# Reviewing a minibinder interface with a DUF2141 protein

The target is a DUF2141 domain-containing protein from Pseudoalteromonas, and the sequence shown may cover just one domain. Its site combines strands bearing aromatic side chains, a helical segment and several loops.

Target sequence: MNTFTRLTTAMITLSSMALSAQAAQLNINLNNVKENQGTIKVAVYDSAKGMKQYQAFEVLEQKADAEQLTFTVMDLAHGDYAVMVYQDLNGDGKLGRNLMGIPNEPYGFSNNPRLMGPPKFAQLAVNVSDTHISTNIELR

Starting minibinder, 65 residues: EKIVEATWLPIFYIDDKGNERMRNVLLYSNEKGRILLIKEWVTDEEDPDKKRVIWYDPDGKIVAQ

Structure prediction before any mutation:
């Protein structure tokens, strides 16, 4: 009698293939930090739209306690990521305050582009296509 | 005094929602590097395609927009 009552729905494992984890790691190596002055702020964007809308994928910060610092972003899907970095010496972004010190807050972008205006995502894009990717950013 | 150079400078800050934002300014300077005029492109917080220009004197006071 039990041979005719197969209510076992074959659980289709099709979902397991669509969501293969791509747990990549991005190391962001910073040079030319002004040692012992404030905090380093890092914003990571995973799309051009997010970058234009100031919707960071990830935000990180560390004390500026060395001339060279590394930030690590874990659990990244494969894809392109843009990185923006600045050293927040005093936390005041006002132009009048920064007139005497306007060129004073170090900043950097992934790929170290020579910019004459606001960056585009494509200029900053680091392709994360391996389990460990590194990018070196020179603060200026 | 005469403007002889224009330099783009990003200025980063944290907005009221805790987001990292970037101001875009163009610094106009004379031969000695003295800033004479500042131009800022301001992007709307809710519409990134909506932009306007603000002009400042060297002390950061708005002189045109």
């Amino acid at each position: 009698m039990n041979t005719f009552t197969r209510l076992t729905t074959a659980m289709i494992t099709l979902s397991s293939m669509a969501l293969s984890a791509q747990a990549a790691q991005l190391n962001i190596n910073l040079n030319n930090v002004k040692e012992n002055q404030g905090t380093i702020k890092v914003a990571v964007y995973d799309s051009a739209k997010g970058m234009k809308q100031y919707q960071a994928f990830e935000v990180l910060e560390q004390k500026a306690d060395a001339e060279q610092l590394t930030f690590t972003v874990m659990d990244l899907a494969h894809g392109d990521y843009a990185v923006m970095v600045y050293q927040d010496l005093n936390g005041d972004g006002k132009l009048g305050r920064n007139l005497m010190g306007i060129p004073n807050e170090p900043y950097g972008f992934s790929n170290n582009p020579r910019l004459m205006g606001p960056p585009k995502f494509a200029q900053l894009a680091v392709n994360v296509s391996d389990t460990h990717i590194s990018t070196n950013i020179e603060l200026r | 005094e005469k403007i002889v150079e224009a330099t783009w400078l990003p200025i980063f800050y944290i907005d009221d929602k805790g987001n990292e934002r970037m101001r875009n300014v163009l610094l106009y300077s004379n031969e000695k590097g003295r800033i004479l005029l500042i131009k800022e492109w301001v992007t709307d917080e809710e519409d990134p395609d909506k932009k306007r220009v603000i002009w400042y004197d060297p002390d950061g006071k708005i002189v045109a927009q």

All structures here are predictions, and every change in binding is computed from them rather than measured. Each mutant is built on and compared with the baseline, the best design up to that point. Mutations always refer to the binder.

## Around target Lys52, Tyr54 and Pro118

R21V shortens an arginine on the binder's second strand that rests against target Tyr54. Predicted binding is weaker, and the mutant cannot be placed reliably on the target. Valine may lack the reach to cover the tyrosine ring.

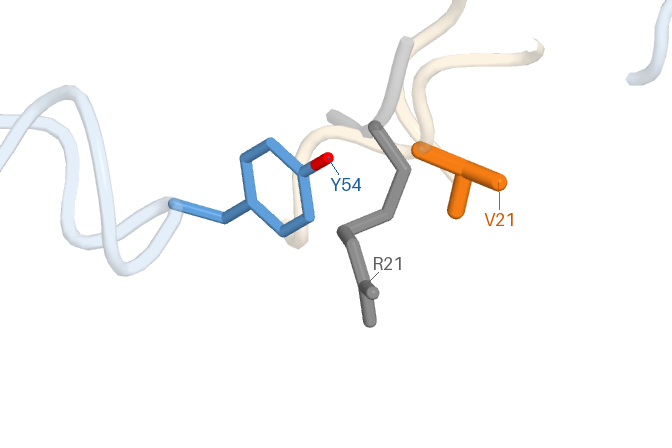
R21V beside target Tyr54, with the old side chain in gray, the new one in orange and target residues in blue. In every panel, a dashed line is a polar contact in that particular model; the text follows the consensus of the predictions, so the two can differ.

D49L replaces a loop aspartate that forms a salt bridge with target Lys52. Predicted affinity is essentially unchanged, and the baseline stays. Leucine finds no lasting contact, which suggests that the charge pair contributes little.

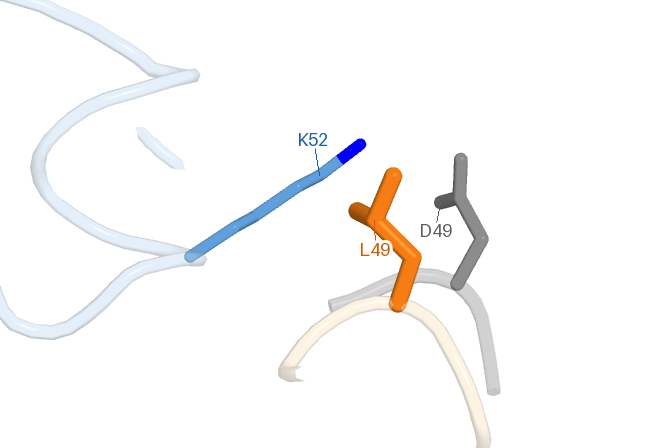
D49L beside target Lys52.

T43Q and K51Y alter the third and fourth strands, where neither original residue touches the target consistently. Predicted affinity rises sharply, and both mutations enter the baseline. Gln43 hydrogen-bonds to the backbone of target Lys52, while Tyr51 lies against target Pro118. Elsewhere, binder Glu20 gains a hydrogen bond to target Tyr86. Glutamine's extra reach and the fit of an aromatic ring against proline are both plausible causes, but their shares cannot be separated.

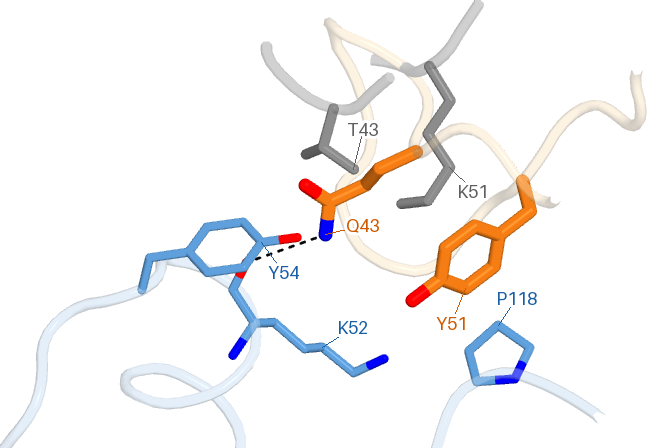
T43Q and K51Y with target Lys52, Tyr54 and Pro118.

## The target's Leu99 loop and aromatic strands

I38L changes a third-strand isoleucine that has no stable target partner. It is predicted to be tolerated, with no clear gain, and is not kept. Leu38 reaches target Leu99, but binder Tyr13 and Arg23 lose contact with target Arg97, so gains and losses may cancel.

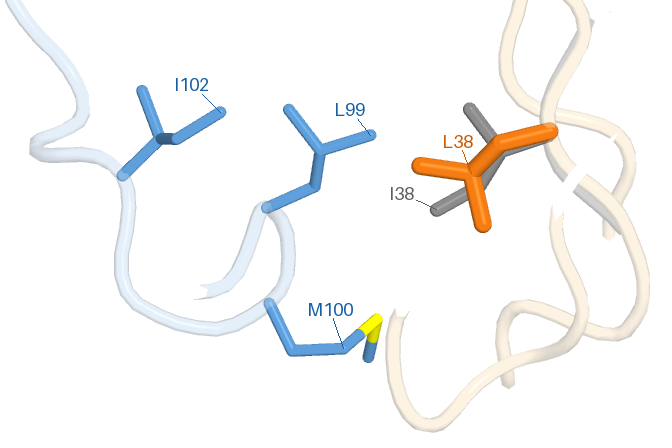
I38L with target Leu99, Met100 and Ile102.

P10L and D15I both fall on the first strand, where Pro10 sits against target Tyr107 and Phe109 and Asp15 grazes target Arg97. The mutant is a far poorer predicted binder, with no dependable bound arrangement. Leucine may fit badly where the compact proline ring sat, although D15I could also contribute.

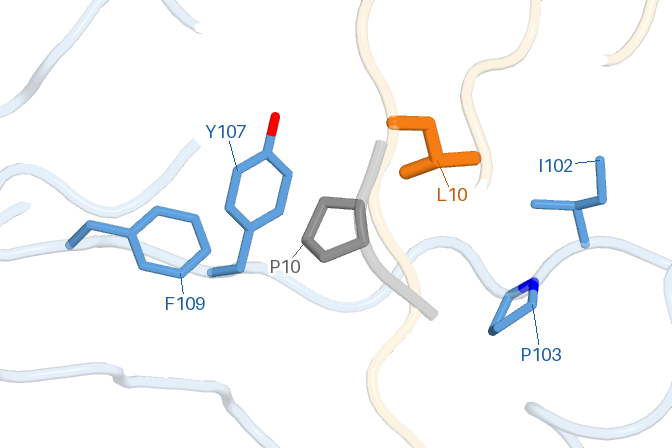
P10L, overlaid on the baseline's pose, with target Ile102, Pro103, Tyr107 and Phe109.

I11Q replaces a first-strand residue touching target Gly96 and Pro103, while W41F shrinks a third-strand ring lying on target Gly117 and Pro118. The pair underperforms badly in silico. Gln11 touches target Ile102 instead, and Phe41 retains the tryptophan's partners. Binder Trp8, however, loses its packing against target Phe109 and Pro119 and its hydrogen bond to Gly117, so the cost may lie partly in a shift of the surrounding interface.

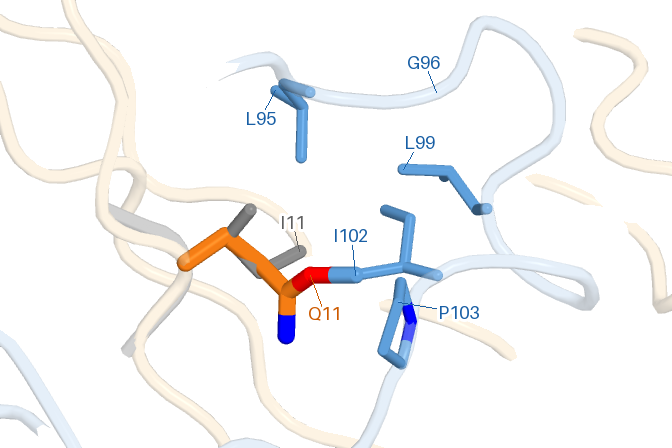
I11Q with target Leu95, Gly96, Leu99, Ile102 and Pro103.

## The flank at target Tyr54

A6T enlarges a first-strand alanine that brushes target Met116, and Q43K replaces the glutamine bonded to the backbone of target Lys52. Predicted binding is much weaker. Thr6 now packs against Met116, and Lys43 keeps the backbone bond while touching target Tyr54, but binder Met22 loses target Phe109. A positive charge near Lys52 may be unfavorable, though neither mutation is tested alone.

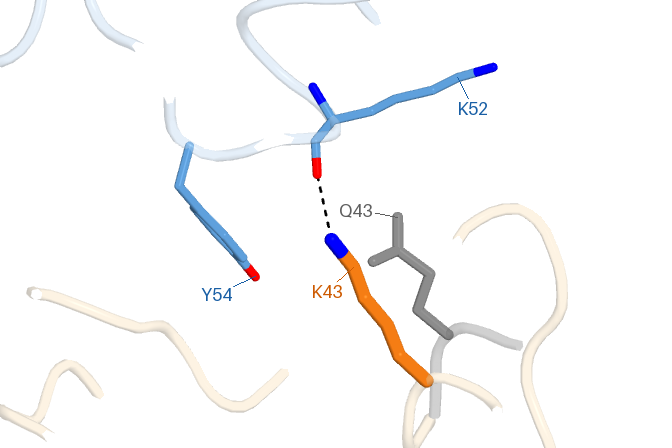
Q43K with target Lys52 and Tyr54.

Y13A removes a first-strand ring that contacts target Gly96 and Arg97, and R21I replaces the arginine on target Tyr54. Predicted affinity holds about level, and neither is carried forward. Ile21 still meets Tyr54, while Ala13 only skims target Gly93 and Leu95. New contacts from binder Met22 to Tyr54 and binder Ile38 to target Leu99 may offset what is lost.

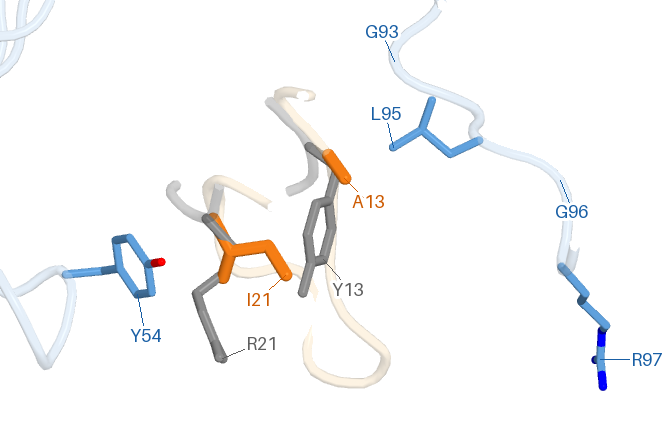
Y13A and R21I with target Tyr54, Gly93, Leu95, Gly96 and Arg97.

R21I alone makes the same exchange at target Tyr54 with binder Tyr13 left in place. Predicted affinity falls steeply, and no convincing complex emerges. Isoleucine's effect therefore appears to depend on position 13. Perhaps alanine there lets the binder settle differently, but the contacts do not establish a mechanism.

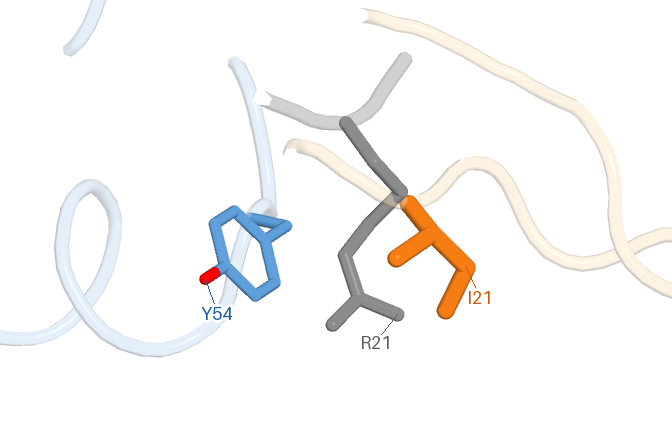
R21I beside target Tyr54.

## The binder's first and second strands

W8M replaces a tryptophan that lies against target Phe109, Leu115, Met116, Gly117 and Pro119, and D15E lengthens the aspartate at the edge of target Arg97. This mutant is a poorer predicted binder. Met8 preserves a backbone hydrogen bond to target Tyr107, but its packing shrinks to Leu115 and Gly117, and the hydrogen bond to Gly117 disappears. Glu15 has no regular partner. A flexible chain probably covers this patch less well than a ring, though D15E may share the blame.

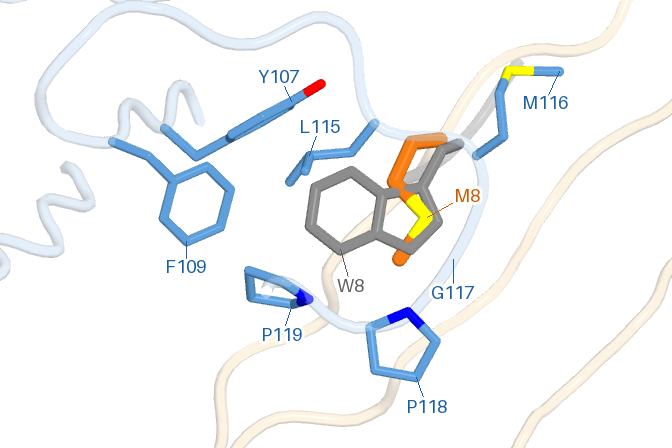
W8M with target Tyr107, Phe109 and the loop from Leu115 to Pro119.

I14V trims a first-strand residue in marginal contact with target Gly93 and Arg97, while V25F enlarges a second-strand residue just within reach of target Leu99. Predicted binding is stronger, and both join the baseline. Val14 forms a backbone-to-backbone hydrogen bond with Gly93, and Phe25 rests on Leu99. Binder Phe12, Glu20 and Met22 also gain packing against target Tyr107, Val59 and Met84, respectively. The smaller valine may let the backbones approach while the ring adds hydrophobic coverage, and either could account for the gain.

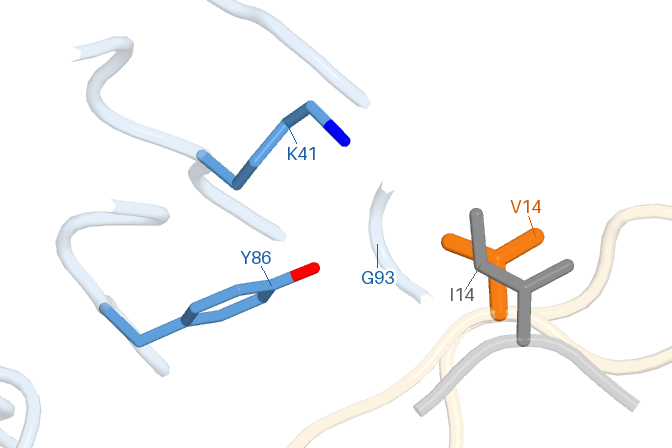
I14V with target Lys41, Tyr86 and Gly93.

P10F puts a large ring in place of the proline against target Tyr107 and Phe109, and R23V shortens a second-strand arginine lying along target Leu95. The combination is predicted to be severely damaging and yields no trustworthy placement. Crowding at position 10 would fit both this result and the earlier leucine mutant, but each carries a second mutation.

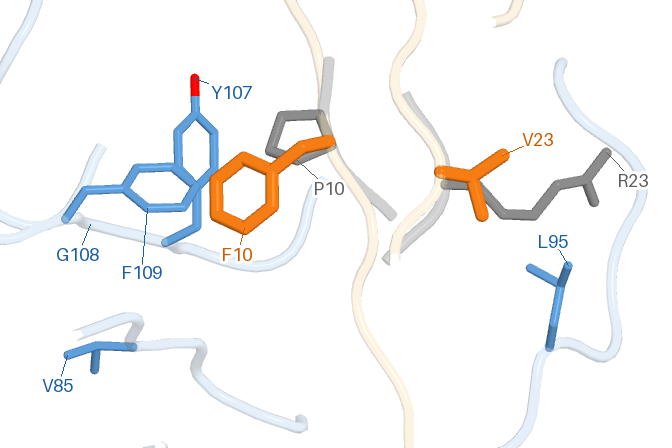
P10F and R23V, overlaid on the baseline's pose, with target Val85, Leu95, Tyr107, Gly108 and Phe109.

R23E reverses the charge of the arginine on target Leu95, and L26P replaces a second-strand leucine lightly touching target Met116. Predicted affinity drops a long way, leaving the bound geometry uncertain. Proline lacks a backbone amide hydrogen and could disrupt this strand, while the effect of the charge reversal remains unresolved.

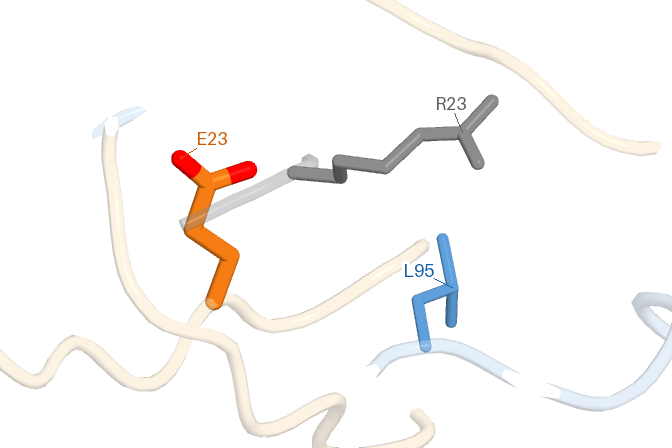
R23E, overlaid on the baseline's pose, beside target Leu95.

F12Y adds a hydroxyl to the ring seated among target Tyr86, Tyr107 and Phe109, while V14M lengthens the residue whose backbone bonds to target Gly93. The mutant underperforms by a wide margin in silico and has no well-defined docking. Burying a hydroxyl without a partner could be costly, as could extra bulk beside the backbone pairing.

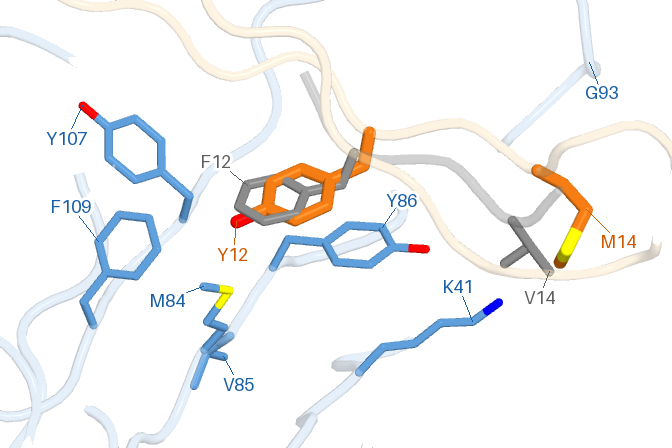
F12Y and V14M with target residues including Met84, Tyr86, Gly93, Tyr107 and Phe109.

W8F substitutes a smaller aromatic for the tryptophan, which in this baseline touches target Tyr107, Phe109 and the Leu115 loop and hydrogen-bonds to the Gly117 backbone. The mutant outperforms the baseline in silico and takes its place. Phe8 packs against target Phe109, Leu115, Gly117 and Pro118, and its backbone hydrogen-bonds to Tyr107. The bond to Gly117 thus appears dispensable. Taken with the methionine mutant, this suggests that a well-fitting ring matters more than sheer size.

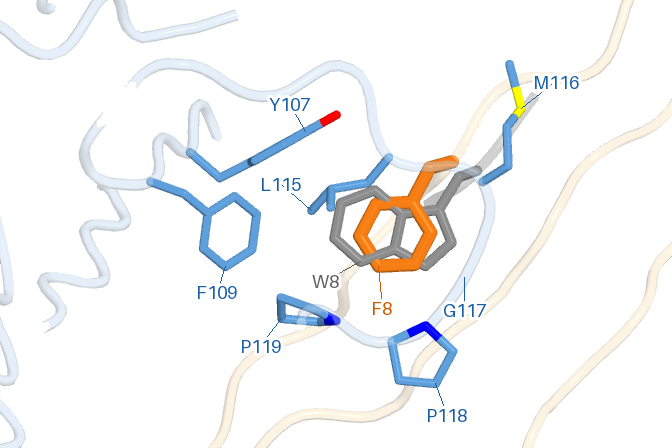
W8F with target Tyr107, Phe109 and the loop from Leu115 to Pro119.

F12A removes the ring now contacting target Met84, Tyr86 and Phe109, and N19H changes a second-strand residue at the fringe of target Tyr54 and Gln55. Predicted binding is far weaker. Ala12 retains only Tyr86, and His19 makes no persistent contact. An underfilled hydrophobic patch is the likeliest explanation, though F12A is not isolated.

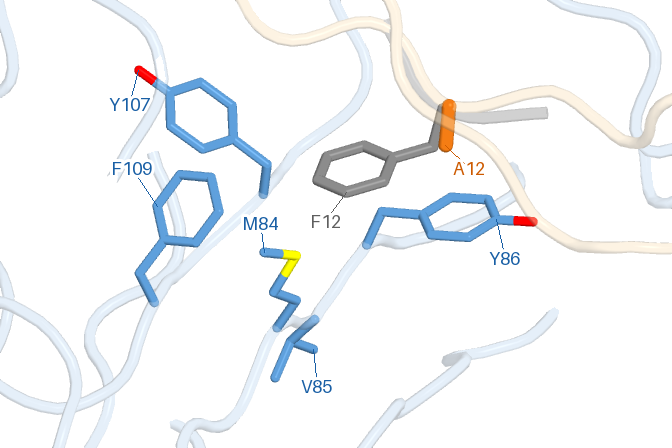
F12A with target Met84, Val85, Tyr86, Tyr107 and Phe109.

L9A cuts back a first-strand leucine that does not steadily engage the target. The mutation is predicted to be neutral and is not retained. Alanine is equally uninvolved. Side chains alternate sides along a strand, so position 9 probably points away from the surface that binder Phe8 and Pro10 occupy.

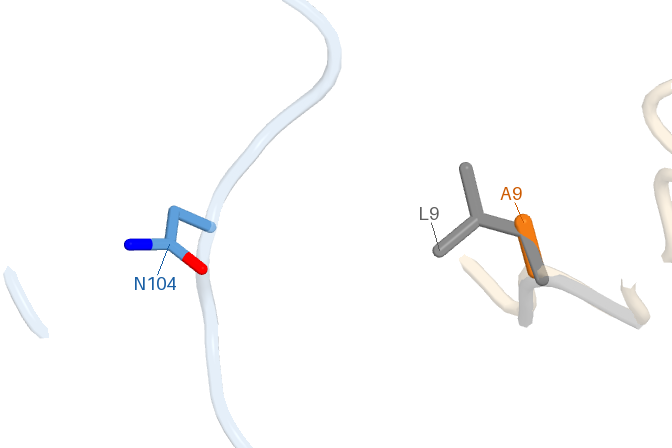
L9A near target Asn104.

## Target Tyr54 and the surrounding loops

R21Y replaces the arginine that now both packs against and hydrogen-bonds to target Tyr54, while W41V removes the ring over target Gly117 and Pro118. The result is a much poorer predicted binder whose position on the target is unclear. Valine probably cannot cover the loop as tryptophan does, and tyrosine may not reproduce arginine's flexible reach. Either loss could be responsible.

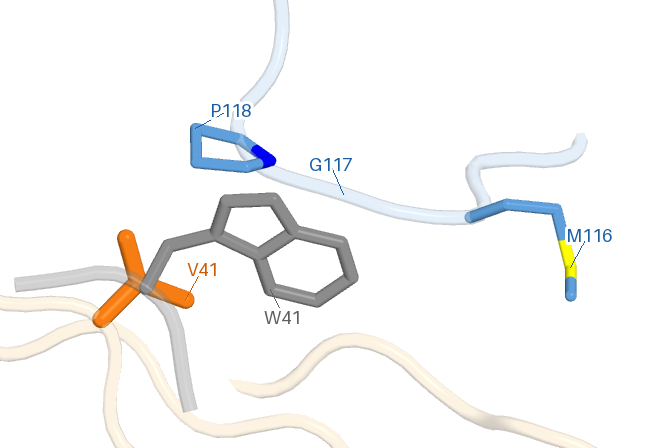
W41V with target Met116, Gly117 and Pro118.

I35F changes a binder loop residue with no sustained target contact. Predicted binding is about the same, so the baseline stands. Phenylalanine also finds no partner, suggesting that its added bulk stays outside the interface.

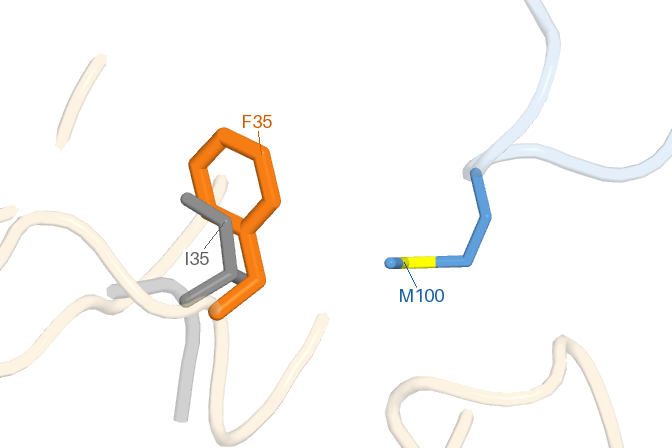
I35F near target Met100.

## The interface as a whole

The best design in the series carries W8F, I14V, V25F, T43Q and K51Y. It is a far better predicted binder than the start, and its interface is modelled with confidence.

Final sequence: EKIVEATFLPIFYVDDKGNERMRNFLLYSNEKGRILLIKEWVQDEEDPDKYRVIWYDPDGKIVAQ

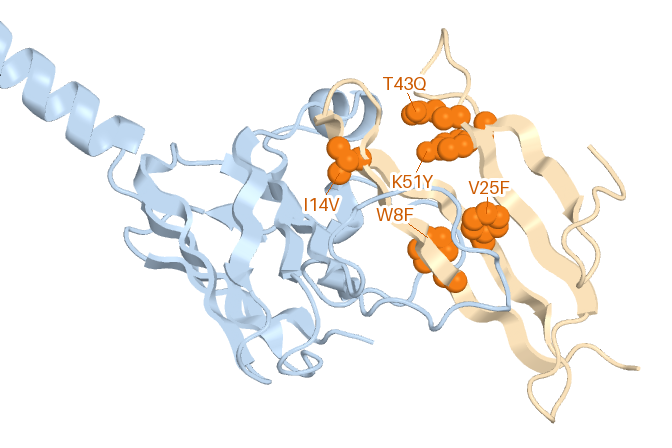
The final complex, with the target in pale blue, the binder in pale orange and side chains that differ from the start as orange spheres.

The predictions favor a binder whose first strand lays closely fitting nonpolar side chains around target Phe109. That means phenylalanine at position 8 against the Leu115 loop, compact proline at 10 beside target Tyr107, and phenylalanine at 12 against target Met84 and Tyr86. Backbone hydrogen bonds from binder Phe8 to target Tyr107 and binder Val14 to target Gly93 bracket this stretch.

Around that core, the favored design places aromatic Trp41 and Tyr51 on target Pro118. Its long polar side chains serve the flank: Gln43 bonds to target Tyr54 and the Lys52 backbone, Arg21 engages Tyr54, and Glu20 pairs with target Lys41 and Tyr86. Gln43 with Tyr51, and Val14 with Phe25, are supported only as pairs, and Phe25 is not among the steady contacts of the final model. Binder positions 9, 35, 38 and 49 tolerate the substitutions tried.

The predictions argue against valine or isoleucine at binder position 21 while Tyr13 is present. With the caution due to paired mutations, they also disfavor methionine at 8, larger residues at 10, glutamine at 11, alanine or tyrosine at 12, proline at 26, smaller side chains at 41 and lysine at 43.